Engineer: The target is 7,8-dihydroneopterin aldolase from a Verrucomicrobiales bacterium: MEPAYKYIMMNDRIVIREMEIQCSIGVPEEERAEPQALRVTIEMDVDTAPSAKTDSIEQTVDYFLVYQRVHALSAARPRKLIETLAEEISQMVLGEFQVKTVSVQIDKFILPNTRAVSVEIQRRQN

The starting binder is this nanobody: EVQLVESGGGLVQAGGSLRLSCVASGINITNSIMAWYRQPPGNERDWVATIFLEAKEYADSVKGRFTVSRDNAKNTLYLQMNSLEPEDTATYYCWDVKLKIWGQGTLVTVSS

Modelled complex:
């Protein structure tokens, strides 16, 4: 059975999938001392019909600018929790890119014998 | 060998301006995530600014006064510092975030 959320919102999305970023992150200070690689997936709800008709970047989300902003933001300052970074990315996307709903997943590779520890959040414009 | 060499520091009066440079060799910084940090006397290094392509981030304490930029043809990172305050006194370092390489630093002293 298809998930219920599919039929509620038939919105197009632009997805930046599994972007490797650098972030000084971790609760212990020694972990935070140098950047570590994290993996970020960003899903942005945006109506793509207008830009598809005009073939114009001005009518859609410029994902290259989002990519640049995420890299710069992630590398900007140390943080303890991946939840904090996820919130900052979501608020930047909502505030700067005309996106109604954003989903952010961040993967951290810290546990032995474990593919990743992840945070997954969704935020909407009020 | 990859090297980052900062220059442009010096003594300046409060309210003045300086432009710092960081010349990179052994690496092309065009697509690098680059940052400026500063270490006030007797304190830890503090993040100042980060640049990646066209995206820029600033510490709250320097927003509106400092501008980070890059000249790709000269392989050089810049920090334009305006409206300097005595609290901006520090050794300024450029930093390649991914390679984890520091420059040697350049001292900025802001007199009251």
């Amino acid at each position: 059975m298809e998930p219920a959320y599919k039929y509620i919102m038939m919105n197009d999305r632009i997805v930046i999938r599994e972007m490797e970023i650098q972030c000084s992150i971790g609760v212990p200070e020694e972990e935070r001392a140098e950047p570590q690689a994290l993996r970020v997936t960003i899903e942005m709800d945006v109506d793509t019909a207008p830009s598809a008709k005009t073939d114009s970047i001005e009518q859609t989300v410029d994902y290259f600018l989002v990519y640049q902003r995420v890299h710069a933001l992630s590398a900007a300052r140390p943080r303890k929790l991946i939840e904090t970074l996820a919130e900052e990315i979501s608020q930047m996307v909502l505030g700067e890119f005309q996106v109604k709903t954003v989903s952010v997943q961040i993967d951290k590779f810290i546990l032995p014998n474990t593919r990743a520890v992840s945070v997954e959040i969704q935020r909407r414009q009020n | 060998e990859v090297q980052l060499v900062e220059s442009g520091g010096g003594l300046v009066q409060a309210g003045g301006s300086l432009r710092l440079s960081c010349v990179a060799s052994g690496i092309n910084i065009t697509n690098s995530i680059m940052a400026w940090y500063r270490q006030p006397p007797g304190n830890e290094r503090d993040w100042v600014a980060t640049i990646f392509l066209e995206a820029k981030e600033y510490a709250d304490s320097v927003k509106g006064r400092f501008t980070v930029s890059r000249d790709n043809a000269k392989n050089t990172l810049y920090l334009q510092m305006n409206s300097l305050e005595p609290e901006d006194t520090a050794t300024y370092y450029c930093w390649d975030v991914k390679l984890k390489i520091w420059g040697q630093g350049t001292l900025v002293t802001v007199s009251s």

Where do they meet?

Analyst: Mostly along a target helix, from Phe64 to Ala76, which the binder's CDR2 covers. CDR3 reaches target Gln22 and the loop at Pro35. Numbering is sequential along each chain, not an antibody scheme. All structures and outcomes here are computed predictions, with nothing measured in a lab.

Engineer: The starting design is our first template. What does V97Y in CDR3 do?

Analyst: It is expected to make a weaker binder. Val97 sits against target Gln22, Pro35 and Ala75. Tyrosine adds a hydrogen bond to the Ala75 backbone but loses Gln22, so a compact side chain may fit better.

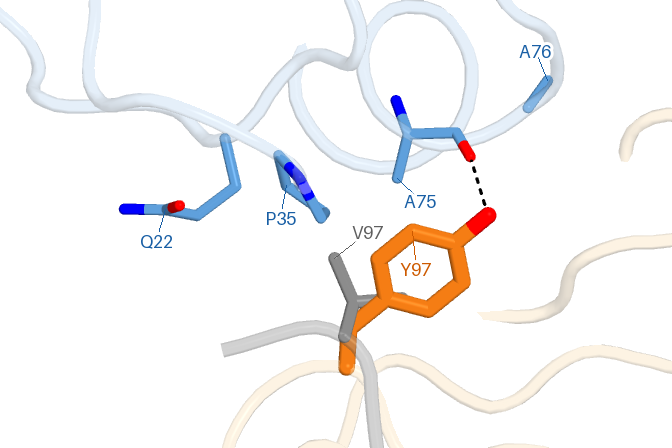
V97Y beside target Gln22, Pro35, Ala75 and Ala76, with the old side chain gray, the new one orange and target residues blue. In every panel, a dashed line is a polar contact in that particular model; a bond that most other predictions lack is treated as absent in the text.

Engineer: And I33H, in CDR1?

Analyst: A far weaker binder is expected. Ile33 rests on target His71, whereas the variant has no reliable docking arrangement. A polar ring may suit that spot less than an aliphatic side chain.

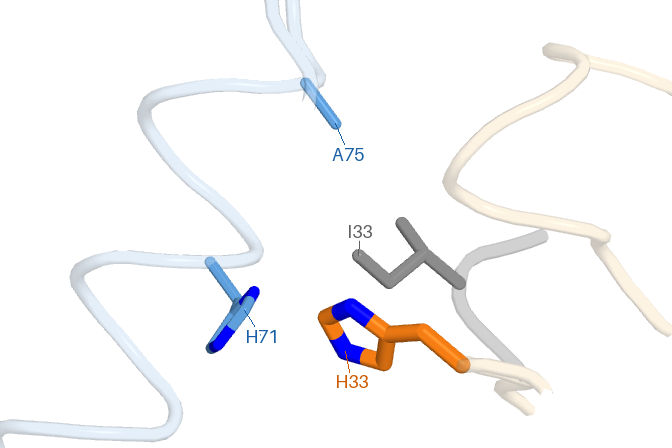
I33H beside target His71 and Ala75.

Engineer: What about F52W+A55V in CDR2?

Analyst: That is expected to be a much weaker binder. Phe52 lies against target Tyr67, Gln68 and His71, and Ala55 against Gln68 and Arg69. With both enlarged, the binder cannot be placed with confidence. Crowding is plausible, but either mutation could be responsible.

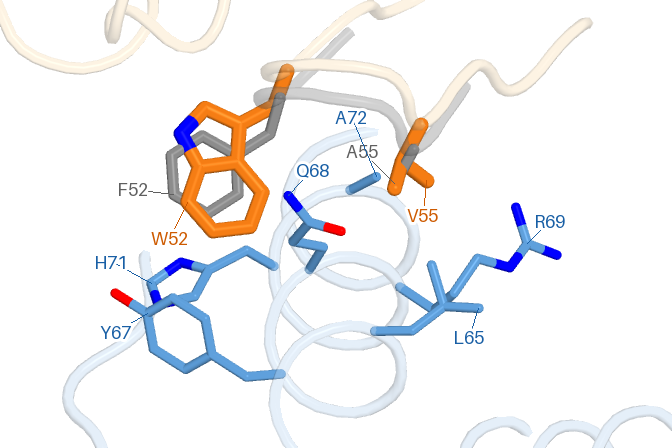
F52W+A55V with target Tyr67, Gln68, Arg69 and His71.

Engineer: How does T50V+E54L, also in CDR2, fare?

Analyst: The pair is expected to give a stronger binder, and becomes the template. Thr50 only grazed the target, while the similarly shaped but nonpolar valine packs against target Ala72 and Ala76. Leu54 sheds a charge and keeps the backbone hydrogen bond to target Gln68. The gain comes although binder Glu57 loses its salt bridge to target Arg77, and neither mutation can take sole credit.

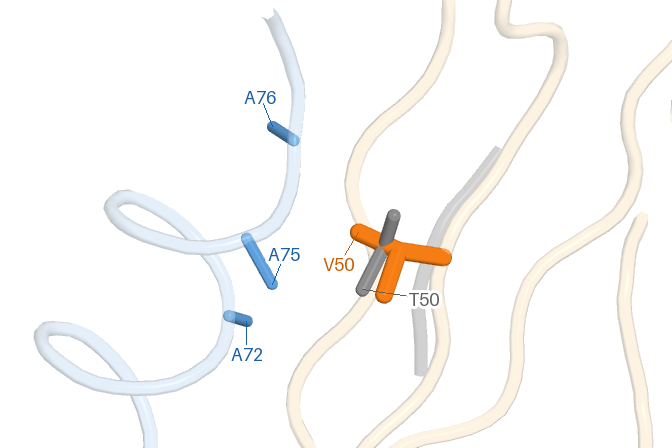
T50V facing target Ala72, Ala75 and Ala76.

Engineer: What happens with K100R in CDR3?

Analyst: We should expect a weaker binder. Lys100 forms a salt bridge with target Glu34 and a hydrogen bond to the backbone of target Pro35. Arginine keeps both and adds packing, so the contacts don't explain the decline.

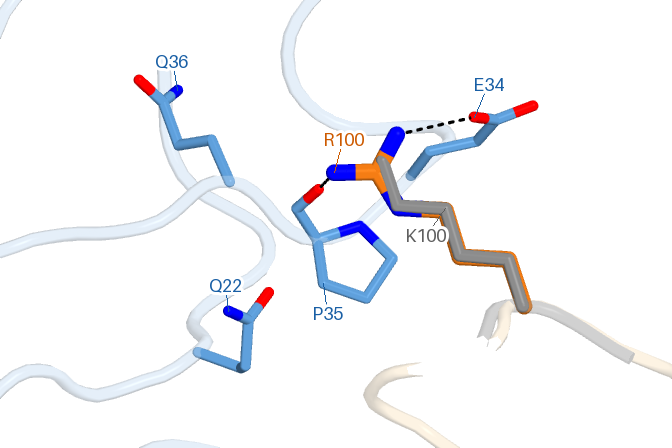
K100R near target Gln22, Glu34, Pro35 and Gln36.

Engineer: And K100P?

Analyst: Proline is expected to make a far weaker binder. No dependable complex emerges. Proline cannot replace lysine's salt bridge to target Glu34, and its rigid ring may also distort CDR3.

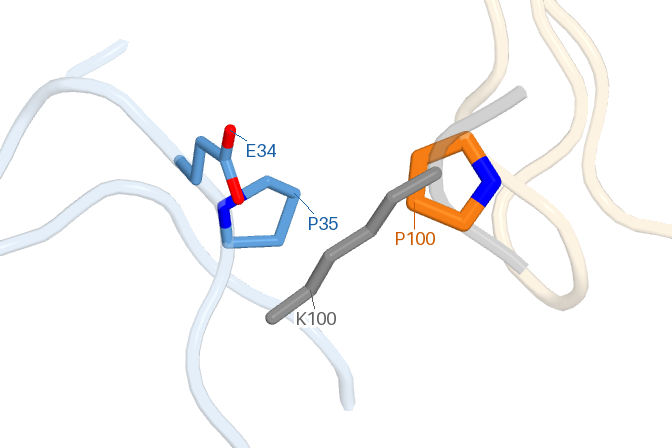
K100P laid onto the template's pose, by target Glu34 and Pro35.

Engineer: The next step is I33V+V50T. What comes of it?

Analyst: Predicted binding is about the same, so the template stays. Val33 only brushes target His71 and Ala75, and Thr50 gives up the packing against target Ala72 and Ala76. Either those contacts matter little or the two mutations offset each other.

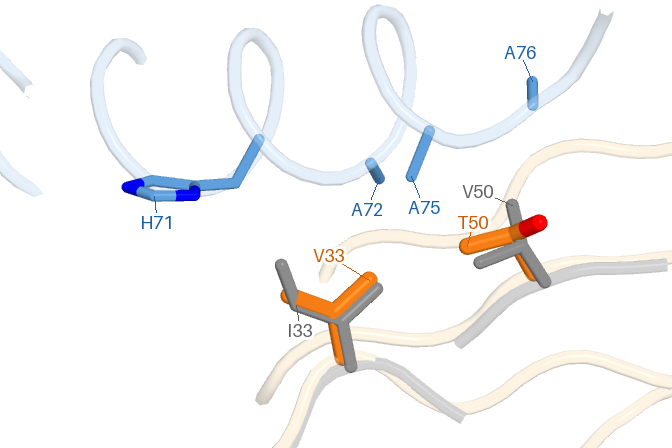
I33V+V50T with target His71, Ala72, Ala75 and Ala76.

Engineer: What of L53Y+E57W in CDR2?

Analyst: The expectation is a much weaker binder. Leu53 lies against target Phe64 and Gln68, while Glu57 pairs with target Arg69 and touches Ala72, Leu73 and Ala76. The variant's placement is uncertain, perhaps because of the lost charge or the added aromatic bulk.

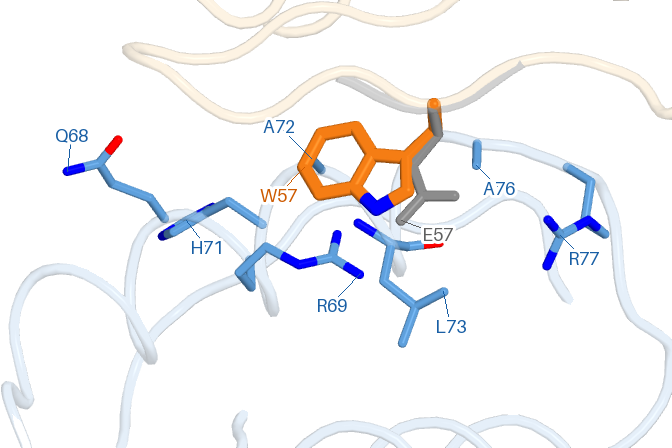
E57W laid onto the template's pose, near target Arg69, Ala72, Leu73 and Ala76.

Engineer: And K56Q+E57L?

Analyst: This too is expected to be a far weaker binder, with no trustworthy arrangement. Lys56 hardly reaches target Arg69, so losing Glu57's salt bridge to it is the likelier cause. That fits the previous step, though neither isolates position 57.

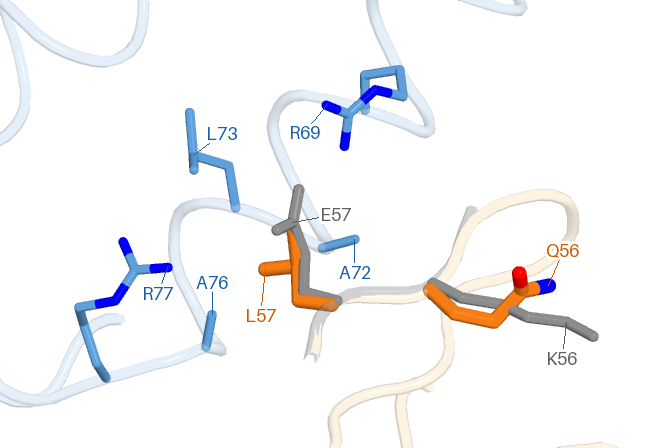
K56Q+E57L laid onto the template's pose, near target Arg69, Leu73 and Arg77.

Engineer: What does I33V+L54T give?

Analyst: A stronger binder is expected, and both mutations enter the template. Thr54 keeps the backbone hydrogen bond to target Gln68 and adds one through its hydroxyl, which leucine lacks. Val33 eases off target His71, and binder Lys100 loses its salt bridge to target Glu34. The new bond is a plausible cause, but Val33 may contribute.

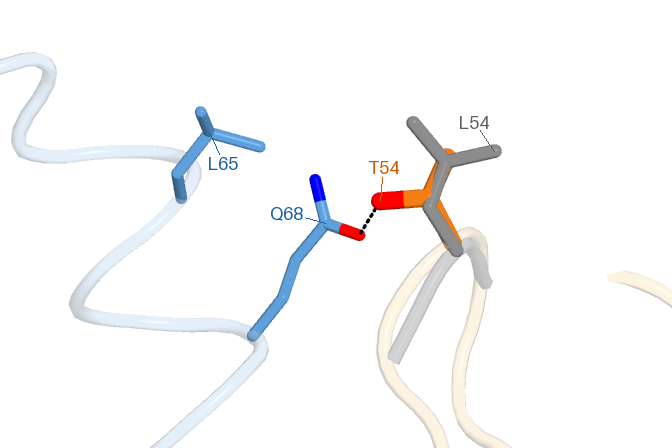
L54T beside target Leu65 and Gln68.

Engineer: How about W95D in CDR3?

Analyst: It is expected to bind about equally well, and is not kept. Trp95 leans on target Pro35, whereas aspartate makes no lasting contact. Binder Lys98 now meets target Gln22, which may compensate.

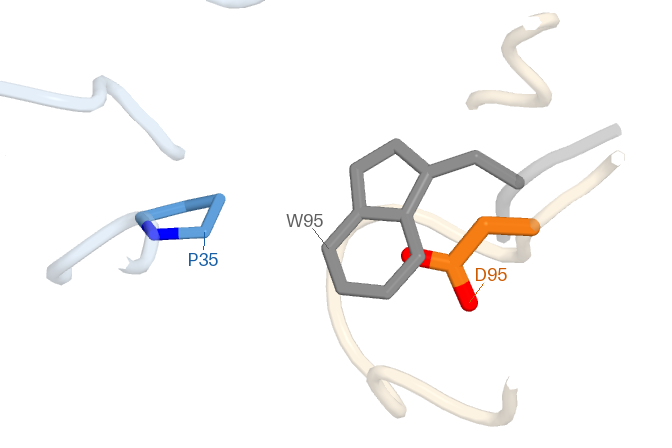
W95D beside target Pro35.

Engineer: And F52I+Y58G in CDR2?

Analyst: Together they are expected to make a much weaker binder. No clear binding mode remains. Isoleucine removes the flat ring lying against target Tyr67, Gln68 and His71. Binder Tyr58 has no steady target contact, but glycine there could loosen the nanobody's own structure.

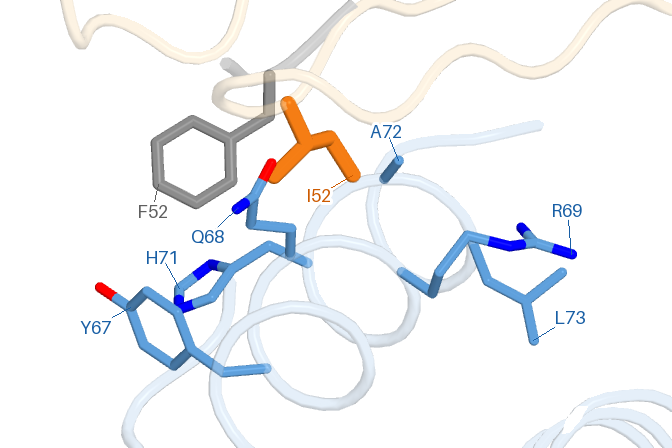
F52I laid onto the template's pose, by target Tyr67, Gln68 and His71.

Engineer: What about F52Y+K100E?

Analyst: Again, expect a far weaker binder, whose position is unresolved. Tyrosine adds a hydroxyl where Phe52 meets the helix, and Glu100 would bring a negative charge near target Glu34. Either could be costly.

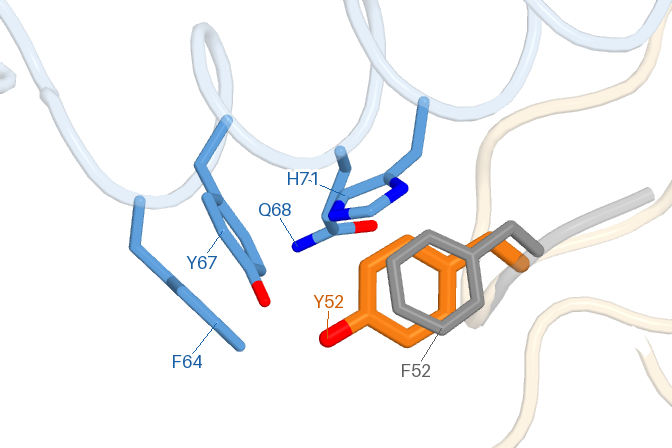
F52Y with target Phe64, Tyr67, Gln68 and His71.

Engineer: And F52Y+L53F?

Analyst: That variant is also expected to be a much weaker binder. Phe52 and Leu53 both touch target Gln68, and their larger replacements yield no reliable complex. Tyr52 is common to this step and the previous one, which casts suspicion on it without proof.

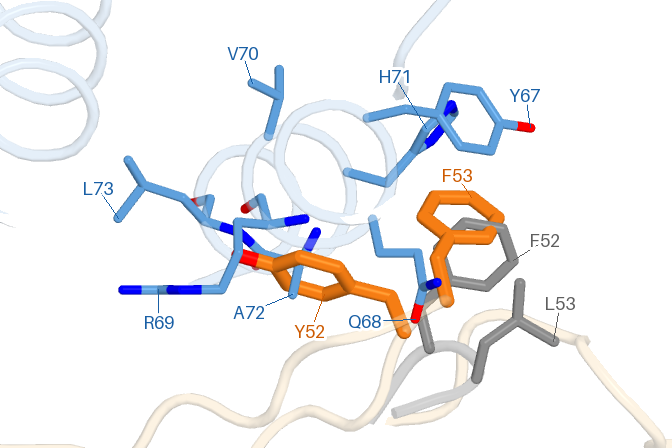
F52Y+L53F laid onto the template's pose, by target Tyr67, Gln68 and His71.

Engineer: What follows from V50L+A55G?

Analyst: A far weaker binder is the prediction, with no settled docking. Val50 contacts target Ala72, where leucine may be too long. Glycine removes the methyl group that meets target Gln68 and Arg69, and may make CDR2 floppier.

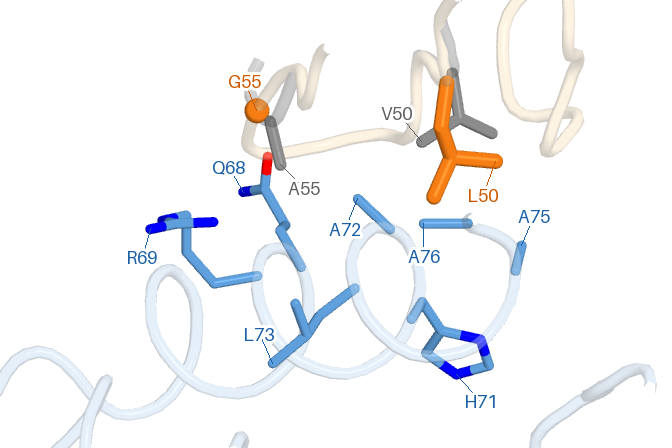
V50L+A55G laid onto the template's pose, near target Gln68, Arg69, Ala72 and Ala76.

Engineer: How does F52L+L53Q do?

Analyst: It is expected to be a much weaker binder. The pair removes the ring against target Tyr67 and His71 and puts a polar amide where Leu53 met target Phe64. Poorer hydrophobic packing is a reasonable guess, but the complex is too uncertain to show it.

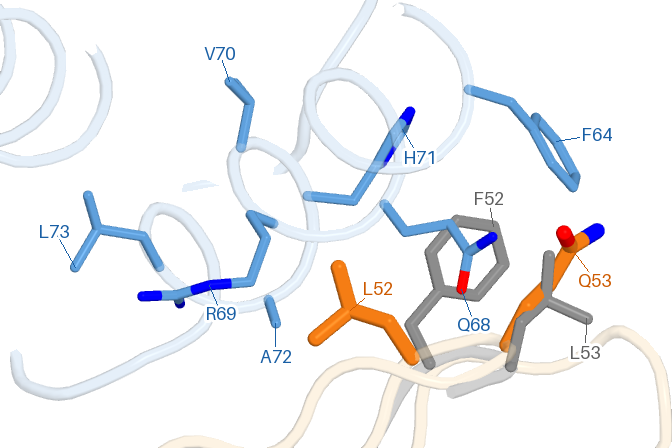
F52L+L53Q laid onto the template's pose, by target Phe64, Gln68 and His71.

Engineer: And W95Y?

Analyst: Tyrosine is expected to make a stronger binder, and joins the template. Like tryptophan, it lies against target Pro35, and aromatic rings often pair well with proline. Binder framework residue Glu44 also no longer sits near target Glu29. Less repulsion may help, since the local contact alone doesn't explain the gain.

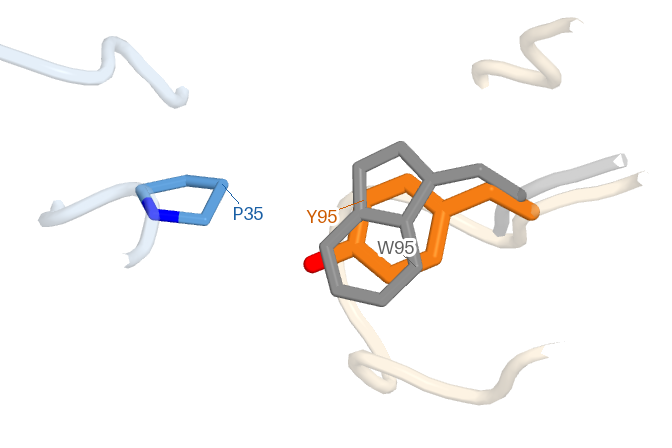
W95Y beside target Pro35.

Engineer: Which design comes out best overall?

Analyst: The one carrying I33V+T50V+E54T+W95Y relative to the start. It has a confidently modelled interface and is expected to be a far stronger binder than the starting nanobody: EVQLVESGGGLVQAGGSLRLSCVASGINITNSVMAWYRQPPGNERDWVAVIFLTAKEYADSVKGRFTVSRDNAKNTLYLQMNSLEPEDTATYYCYDVKLKIWGQGTLVTVSS

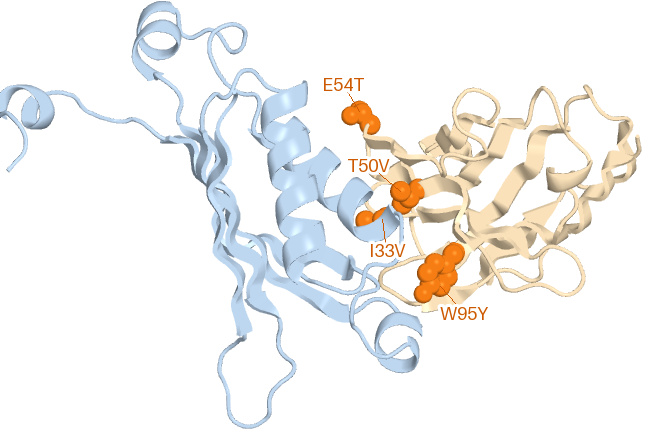
The final complex, with the target pale blue, the binder pale orange and side chains that differ from the start as orange spheres.

Engineer: So what does this target want from a binder?

Analyst: The predictions favor a close-fitting CDR2 along the helix: a phenyl ring at 52 against target Tyr67, Gln68 and His71, leucine at 53 against target Phe64, and small nonpolar residues at 50 and 55. They also favor a hydroxyl at 54 for target Gln68 and an acid at 57 for target Arg69. These preferences rest on paired mutations, so each is tentative. Binder framework Trp47 meets target Ala76 and Arg77 but is never varied.

Around target Pro35, the predictions favor binder Tyr95, Val97 and Lys100, while position 33 accepts valine or isoleucine. They argue against histidine at 33, tyrosine at 97, arginine or proline at 100, and combinations that replace Phe52 or Glu57 or bring bulkier side chains or glycine into CDR2.